# Nanobody variants against a Gcp-like domain-containing protein

The target was a Gcp-like domain-containing protein from Candidatus Pelagibacterales.

Target sequence: MNFLVIDSSLNKICFFSKFNNNCYNKSYESTKNNYDQFSVLLFAFLRENNINLDNIGHLFVNHGPGNFSGIRISIATAKGLAITNKLDLYGFNSNDLKNMNYLEIIDLYDKGKLKKNLIKPHYLS

Starting nanobody, numbered sequentially along the chain: DVQLVESGGGLVQAGGSLRLSCAASGFTSDNGLEYWGRQAPGKGREWVSGIFNDGSFTAYASSVKGRFTISRDNAKNTLYLQMNNLKPEDTALYYCIRPLDDNTTVVFGDNVHWGQGTQVTVSS

The predicted pose of the binder on its target:
């Protein structure tokens, strides 16, 4: 299964993908400048790894708990991509993955433990 | 009744500019999350840009960053896309997208409203 993960819940912006049996991971500091360029960073990640969104079937976004800017930007970007590219969008939270091992998201997906179509942000108080 | 109506498309030469508009009506509340998408002839749909109308966020696909500017007039409930330095590869049907559920819930299908689109054609 080819999939993409967007996780900006912690103090880093993290992108992960399993694509054609290869795994790719990149992170950036959670700064205002990087949030302002969030989509540019994501498309750079896709381009540098030759990941074609037309061949991605599933998109997973961490909906929290997390900081306000990271959660809003990641969900907004994930929604836009899912709607326009007809990707299946699922939400997860930080407690769903042990040590943020994004490969484990396949197991949660297969068990029906991930939310689809009703992803609400959960901000840290 | 929910409606999204695009306008401002047309034929333009490479290097030219166009401004697209998307007038929205019939929405019961507004968390301000709106998008532009496009579809070139014979190709899949492509995300172009997104905006929160509270000014907290704008985003662009890398293919248009620096050339296109998304904005919103909240008083007119209208979304804009200013397109500068247009290229032949920008030729597409451009459409606006607004999720109907405005509490930030991600929804597919009946909870996403699409405009009919406005054609942009860029000649070389």
């Amino acid at each position: 299964m080819n999939f993409l993960v967007i996780d900006s819940s912690l103090n880093k912006i993290c992108f992960f993908s399993k694509f054609n049996n290869n795994c790719y991971n990149k992170s950036y500091e959670s700064t205002k400048n990087n949030y302002d360029q969030f989509s540019v960073l994501l498309f750079a990640f896709l381009r540098e790894n030759n990941i074609n969104l037309d061949n991605i079937g599933h998109l997973f976004v961490n909906h929290g708990p997390g900081n306000f800017s990271g959660i809003r930007i990641s969900i907004a970007t994930a929604k836009g991509l899912a709607i326009t590219n007809k990707l299946d969008l699922y939400g997860f939270n930080s407690n769903d993955l042990k040590n943020m091992n994004y490969l484990e998201i396949i197991d949660l997906y297969d068990k029906g433990k991930l939310k689809k179509n009703l992803i609400k942000p959960h901000y840290l108080s | 009744d929910v409606q999204l109506v695009e306008s401002g498309g047309g034929l333009v030469q490479a290097g030219g500019s166009l401004r697209l508009s998307c007038a929205a009506s019939g929405f019961t509340s507004d968390n301000g999350l709106e998008y532009w998408g496009r579809q070139a002839p014979g190709k899949g749909r492509e995300w172009v840009s997104g905006i929160f109308n509270d000014g907290s966020f704008t985003a662009y696909a890398s293919s248009v960053k620096g050339r296109f500017t998304i904005s919103r007039d909240n008083a007119k409930n209208t979304l804009y896309l200013q397109m500068n330095n247009l290229k032949p590869e920008d030729t597409a049907l451009y459409y606006c997208i607004r999720p109907l559920d405005d509490n930030t819930t991600v929804v597919f299908g009946d909870n996403v409203h699409w405009g009919q689109g406005t054609q942009v054609t860029v000649s070389s």

All structures and binding outcomes described here were computed, not measured.

## CDR2 and the neighbouring loops

The first variant carried F52E in the binder's CDR2, where Phe52 lay against target Arg72 and Ala76. Predicted affinity fell, and the starting design remained the running best. The variant could not be placed reliably on the target, so loss of the ring's packing was only a possible cause.

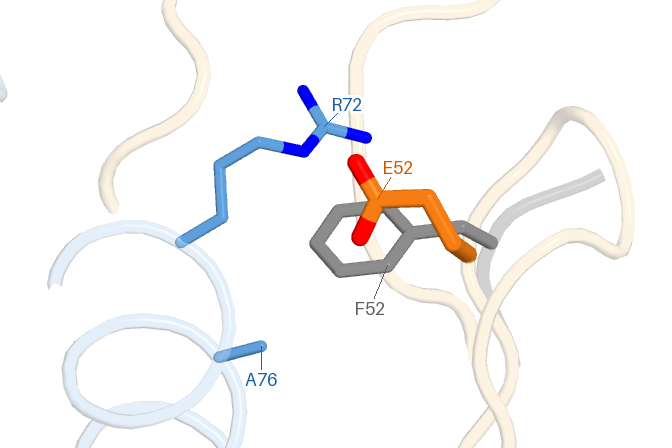
F52E overlaid on the earlier pose, with the old side chain gray, the new one orange and target Arg72 and Ala76 blue. Dashes in these pictures mark polar contacts in a single prediction; a bond that most other predictions lack is treated as absent in the text.

The next variant combined F57Y in CDR2 with V106T and F108L in CDR3. Phe57 had touched target Ile73, and Phe108 target Ala82 and Lys86; Val106 had met target Lys79, Leu89 and Ile119 and paired backbones with Leu118. The variant ranked better and became the running best. Tyr57 kept Ile73, reached target Ala76 and hydrogen-bonded to Thr77. Thr106 made only a backbone hydrogen bond to Lys79, and Leu108 grazed target Asn117. The tyrosine hydroxyl plausibly helped, but no mutation was tested alone.

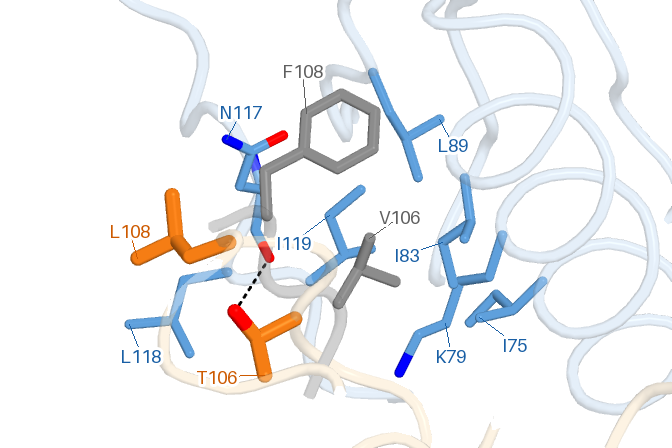
V106T and F108L among target Lys79, Ile83, Leu89 and Asn117 to Ile119.

On this background, F52D replaced the binder ring beside target Arg72 and Ala76 with a short acid. Predicted binding was far weaker, and no dependable complex emerged. Aspartate may have given up the packing without reaching far enough to pair well with the arginine.

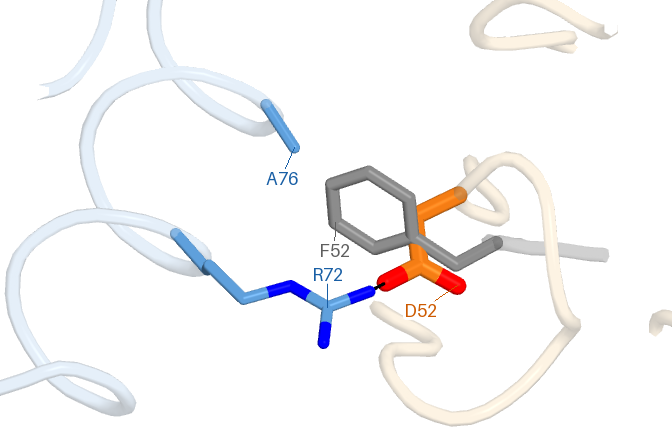
F52D beside target Arg72 and Ala76.

L33I, Y35R and Y57N altered CDR1 and CDR2 together. Leu33 had touched target Ala76, Tyr35 had hydrogen-bonded to the target backbone at Ala76 and Gly80, and Tyr57 had bonded to target Thr77. The variant ranked far worse. Its placement was uncertain, but removing both tyrosines probably uncovered much of the helix, and arginine may have been repelled by target Lys79.

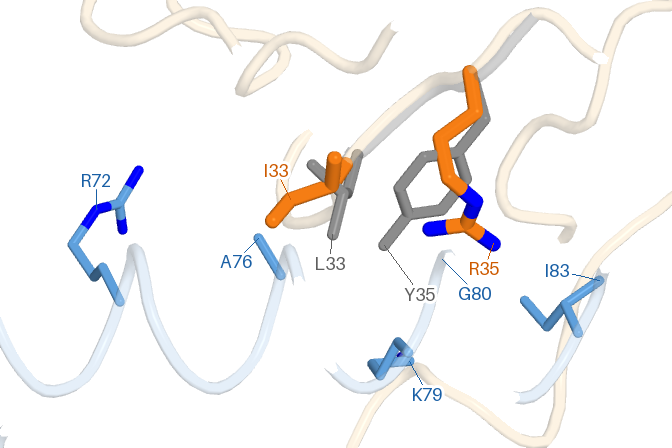
Y35R and L33I on the earlier pose, near target Ala76, Lys79 and Gly80.

F52D was then paired with T106D, changing the ring against target Arg72 and Ala76 and the threonine whose backbone bonded to target Lys79. Predicted affinity fell sharply. There was no trustworthy pose to inspect, and since F52D had been very costly alone, little could be inferred about Asp106.

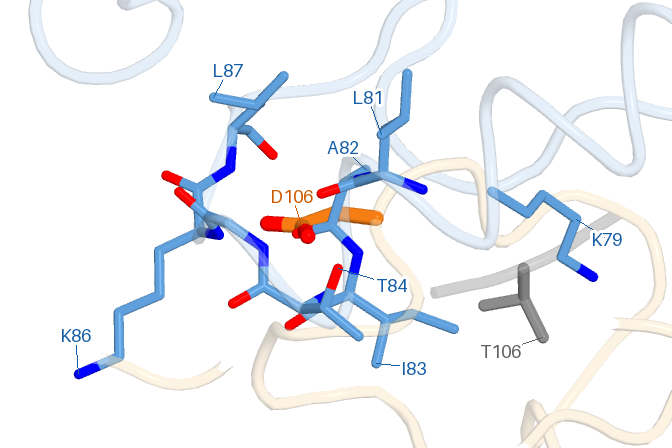
T106D on the earlier pose, with target Lys79 and Leu81 to Leu87.

F52E was tried again, now alongside binder Tyr57, Thr106 and Leu108, with Phe52 still resting on target Arg72 and Ala76. Predicted affinity rose, and the mutation joined the running best. Glu52 formed a salt bridge with Arg72, and Tyr57 gained a hydrogen bond to the backbone of target Thr77. Being longer than aspartate, glutamate probably reached the arginine more easily. Because the same mutation had hurt the starting design, its benefit apparently depended on the surrounding residues.

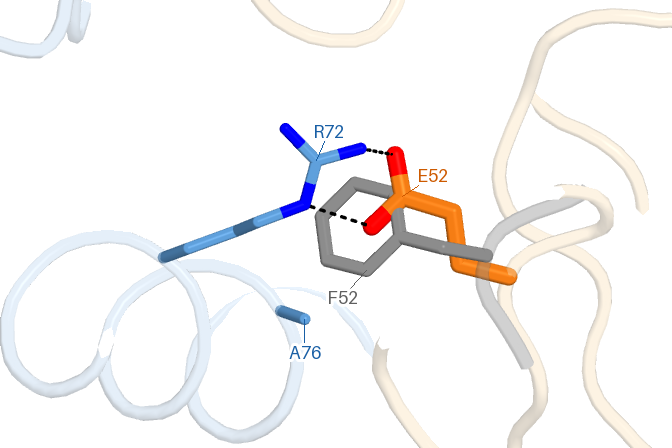
F52E with target Arg72 and Ala76.

## Contacts around the target's Arg72 to Asn85 helix

L108Q put an amide in place of the CDR3 leucine, which by now leaned on target Ile83. Predicted affinity was essentially unchanged, and the running best kept leucine. Gln108 hydrogen-bonded to target Asp88, while binder Val107 picked up target Ala82. These contacts seemed to repay the lost packing and no more.

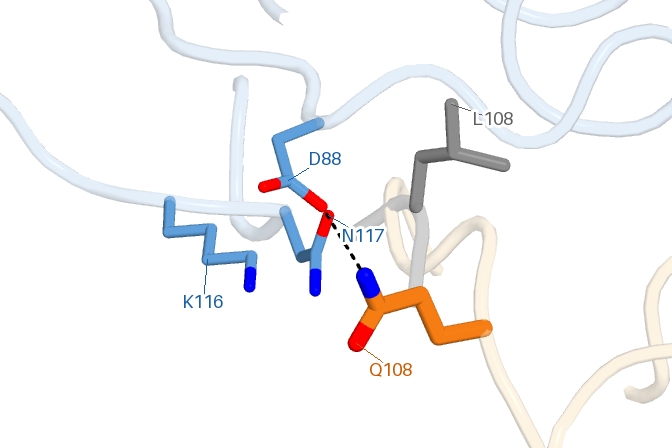
L108Q with the old binder overlaid on the new pose, near target Asp88, Lys116 and Asn117.

Y57M exchanged the binder tyrosine that covered target Ile73 and Ala76 and hydrogen-bonded to Thr77. Predicted binding was much weaker, with no well-defined complex. Methionine offered hydrophobic bulk but neither a flat ring nor a hydroxyl, which suggested that this site needed more than a greasy side chain.

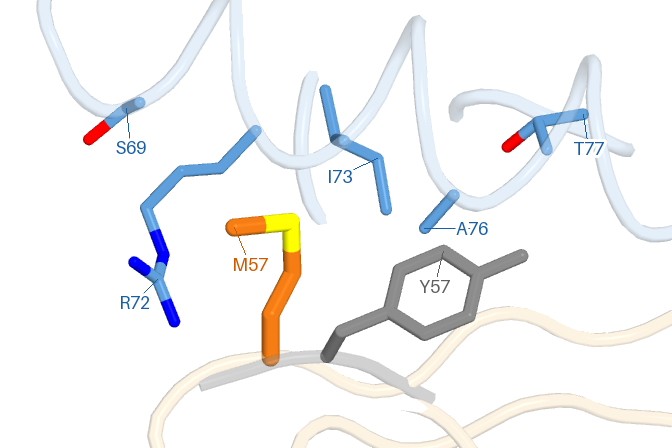
Y57M facing target Ile73, Ala76 and Thr77.

D54W placed a large aromatic residue where binder Asp54 had formed a salt bridge with target Arg72. The variant ranked far worse and could not be positioned with confidence. Loss of the charge pair, crowding of the CDR2 turn, or both could have been responsible.

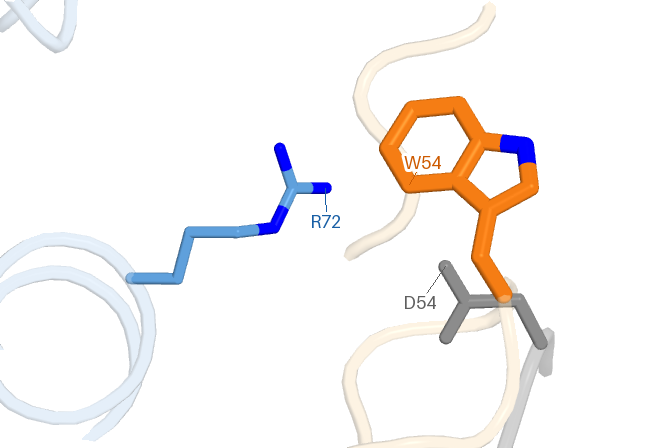
D54W next to target Arg72.

Y35M, L108T and G109T came together. Tyr35 had lain over target Lys79 and Gly80 and bonded to the Ala76 backbone, Leu108 had touched target Ile83, and Gly109 had skimmed target Asn117. The modelled interface deteriorated greatly. Met35 contacted Gly80 and Ile83, Thr108 made only glancing contacts, and Thr109 met Ile83 and hydrogen-bonded to Asn117. These additions apparently did not offset the loss of the binder's Tyr35 hydrogen bond, its Glu52 salt bridge and the bond from Tyr57 to the target backbone.

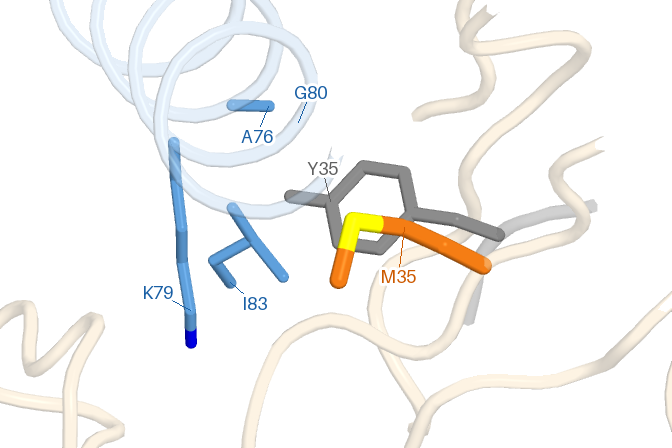
Y35M against target Ala76, Lys79, Gly80 and Ile83.

Another variant carried S56G, Y57M and L108I. Ser56 had hydrogen-bonded to target Arg72, Tyr57 had engaged target Ile73, Ala76 and Thr77, and Leu108 had rested on target Ile83. Predicted affinity was far lower, and the binding mode was unresolved. Y57M alone had done similar damage, so the other mutations could not be judged.

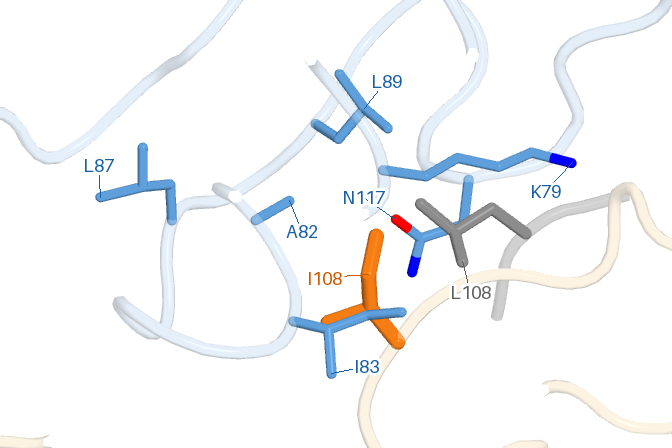
L108I on the earlier pose, near target Ala82, Ile83, Leu89 and Asn117.

E52F, I97A and T104Y changed the glutamate paired with target Arg72, an isoleucine on target Ile83 and a threonine with no lasting target contact. The variant ranked far worse. Phe52 returned to Arg72 and Ala76, Ala97 scarcely reached Ile83, and Tyr104 met target Pro121 and bonded through its backbone to target Lys79. Losing the salt bridge, along with the bond from binder Tyr57 to the target backbone, probably contributed, though the other mutations may have shared the cost.

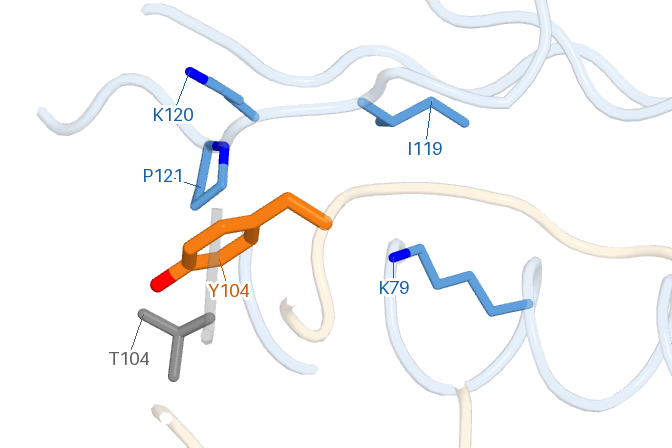
T104Y with the old binder overlaid on the new pose, near target Lys79 and Ile119 to Pro121.

Y57M was next combined with T104E, replacing the tyrosine on target Ile73, Ala76 and Thr77 and the largely unengaged CDR3 threonine. Predicted binding was far weaker, and no reliable pose was found. As in the other variants with Met57, the missing tyrosine was the simplest explanation.

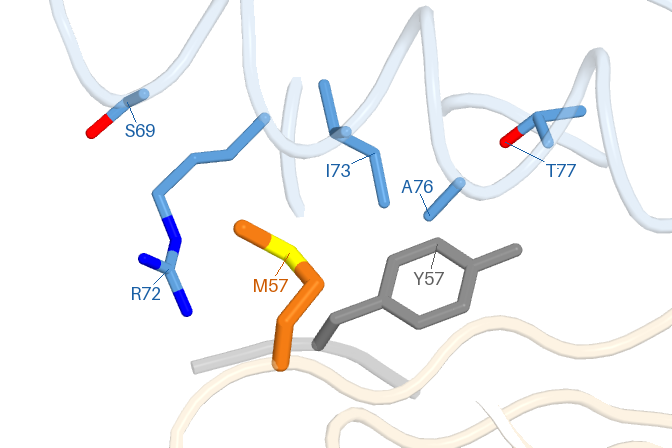
Y57M beside target Arg72, Ile73, Ala76 and Thr77.

L33D and L108N put polar side chains where binder leucines had touched target Ala76 and Ile83, respectively. Predicted affinity fell steeply, leaving no credible complex to examine. An amide had been tolerated at position 108 in L108Q, so suspicion fell more on Asp33, which may have buried a charge against alanine.

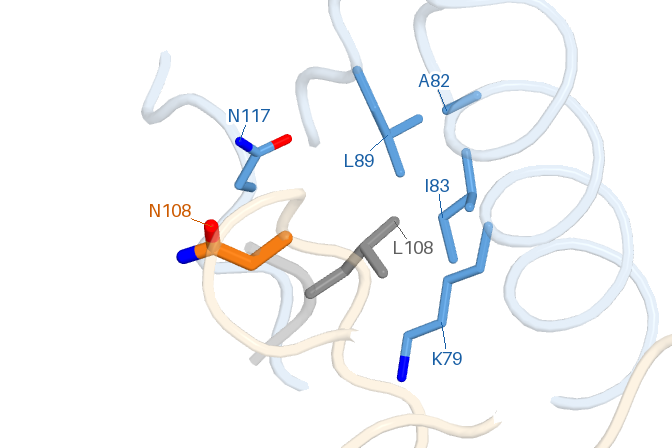
L108N on the earlier pose, near target Lys79, Ile83, Leu89 and Asn117.

## CDR3, the target's Lys115 to Pro121 loop and Arg72

T106V and V112G both altered CDR3. Thr106 had made a backbone hydrogen bond to target Lys79, and Val112 had touched target Ile83. The modelled interface improved, and both mutations entered the running best. Val106 nestled among target Ile75, Lys79, Ile119 and Pro121 and paired backbones with Ile119, while Gly112 had no steady partner. Binder Thr105 and Leu108 gained contacts with target Leu118 and Lys116, though Ile97 drew back from Ile83. Valine plausibly suited this mostly nonpolar pocket, and glycine may have let the loop settle, but their contributions were not separated.

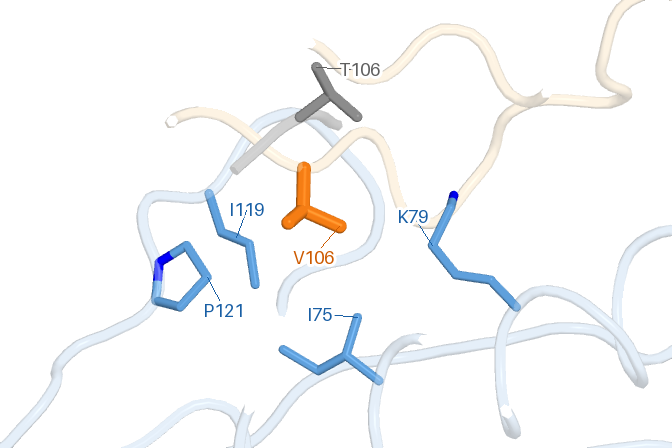
T106V among target Ile75, Lys79, Ile119 and Pro121.

T105W enlarged the binder residue lying against target Leu118. Predicted affinity was much lower. Trp105 lay on target Lys79 instead, and the nanobody shifted. Val106 lost target Ile75 and its backbone bond with Ile119, and Tyr57 lost its bond to the backbone of target Thr77. The indole was probably too bulky for the previous arrangement.

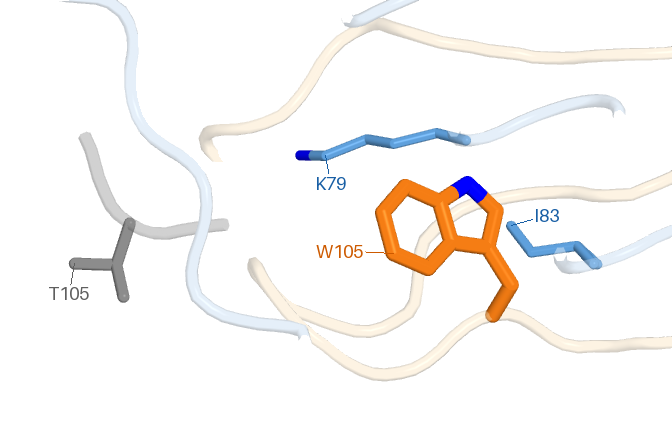
T105W with the old binder overlaid on the new pose, near target Lys79 and Ile83.

P99W replaced a CDR3 proline that touched target Lys79. The modelled interface deteriorated markedly. Trp99 reached both Lys79 and Ile83, but binder Thr105 left target Leu118, and Val106 again lost Ile75 and its backbone pairing with Ile119. Added bulk, or the loss of proline's rigidity, seemed to have unseated the loop.

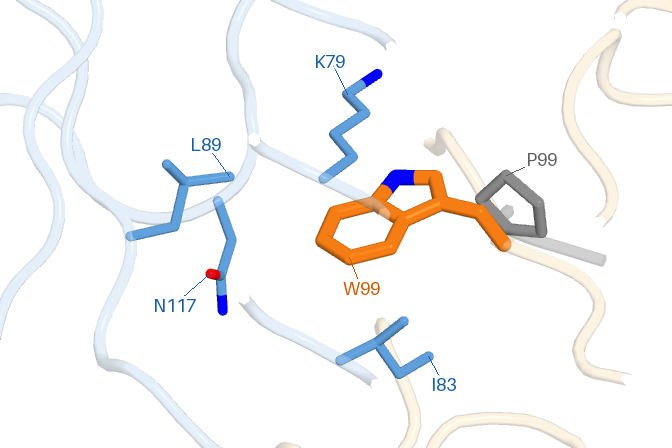
P99W near target Lys79, Ile83, Leu89 and Asn117.

E52D and I97E shortened the acid paired with target Arg72 and charged a binder position that only brushed target Ile83 and Thr84. The variant ranked far worse and had no convincing pose. This fitted the earlier results with Asp52, although a carboxylate near the hydrophobic Ile83 could also have hurt.

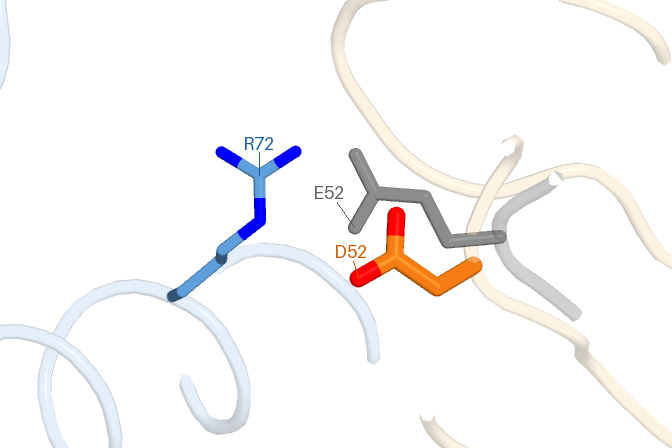
E52D on the earlier pose, beside target Arg72.

## The whole interface

The best design overall carried F52E, F57Y, F108L and V112G, with position 106 back at its original valine. It ranked far better than the start, and its interface was predicted with moderate confidence.

Final nanobody: DVQLVESGGGLVQAGGSLRLSCAASGFTSDNGLEYWGRQAPGKGREWVSGIENDGSYTAYASSVKGRFTISRDNAKNTLYLQMNNLKPEDTALYYCIRPLDDNTTVVLGDNGHWGQGTQVTVSS

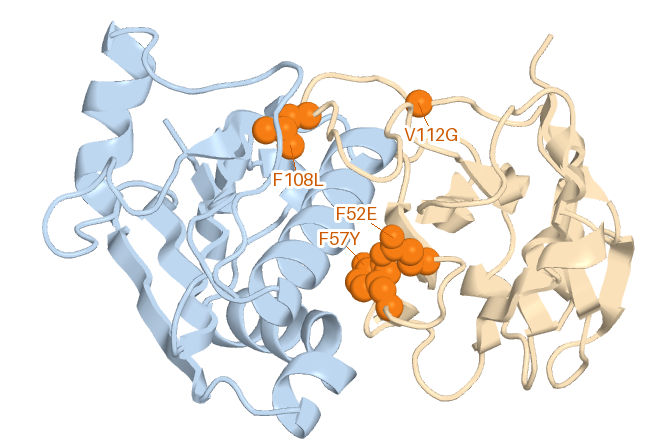
The final complex, with the target pale blue, the binder pale orange and side chains that differ from the start as orange spheres.

The predictions favored a binder that covered the target's Arg72 to Asn85 helix and ran CDR3 along the Lys115 to Pro121 loop. On the helix, this meant tyrosines at binder positions 57 and, less certainly, 35, each combining ring packing with hydrogen bonds, and a nonpolar Leu33 beside them. Target Arg72 was best met by Asp54 and Glu52, although glutamate helped only after other mutations were in place. Framework Trp47 also made broad contact but was never varied.

In CDR3, the favored arrangement had a compact, hydrophobic Val106, backbone pairing with the target loop, and modest side chains at Pro99 and Thr105. Position 108 accepted leucine or glutamine where they were compared.

The predictions argued against aspartate at binder position 52, methionine at 57, and tryptophan at 54, 99 or 105. New local contacts did not pay when they came at the cost of the Arg72 salt bridges or the hydrogen bonds of Tyr57.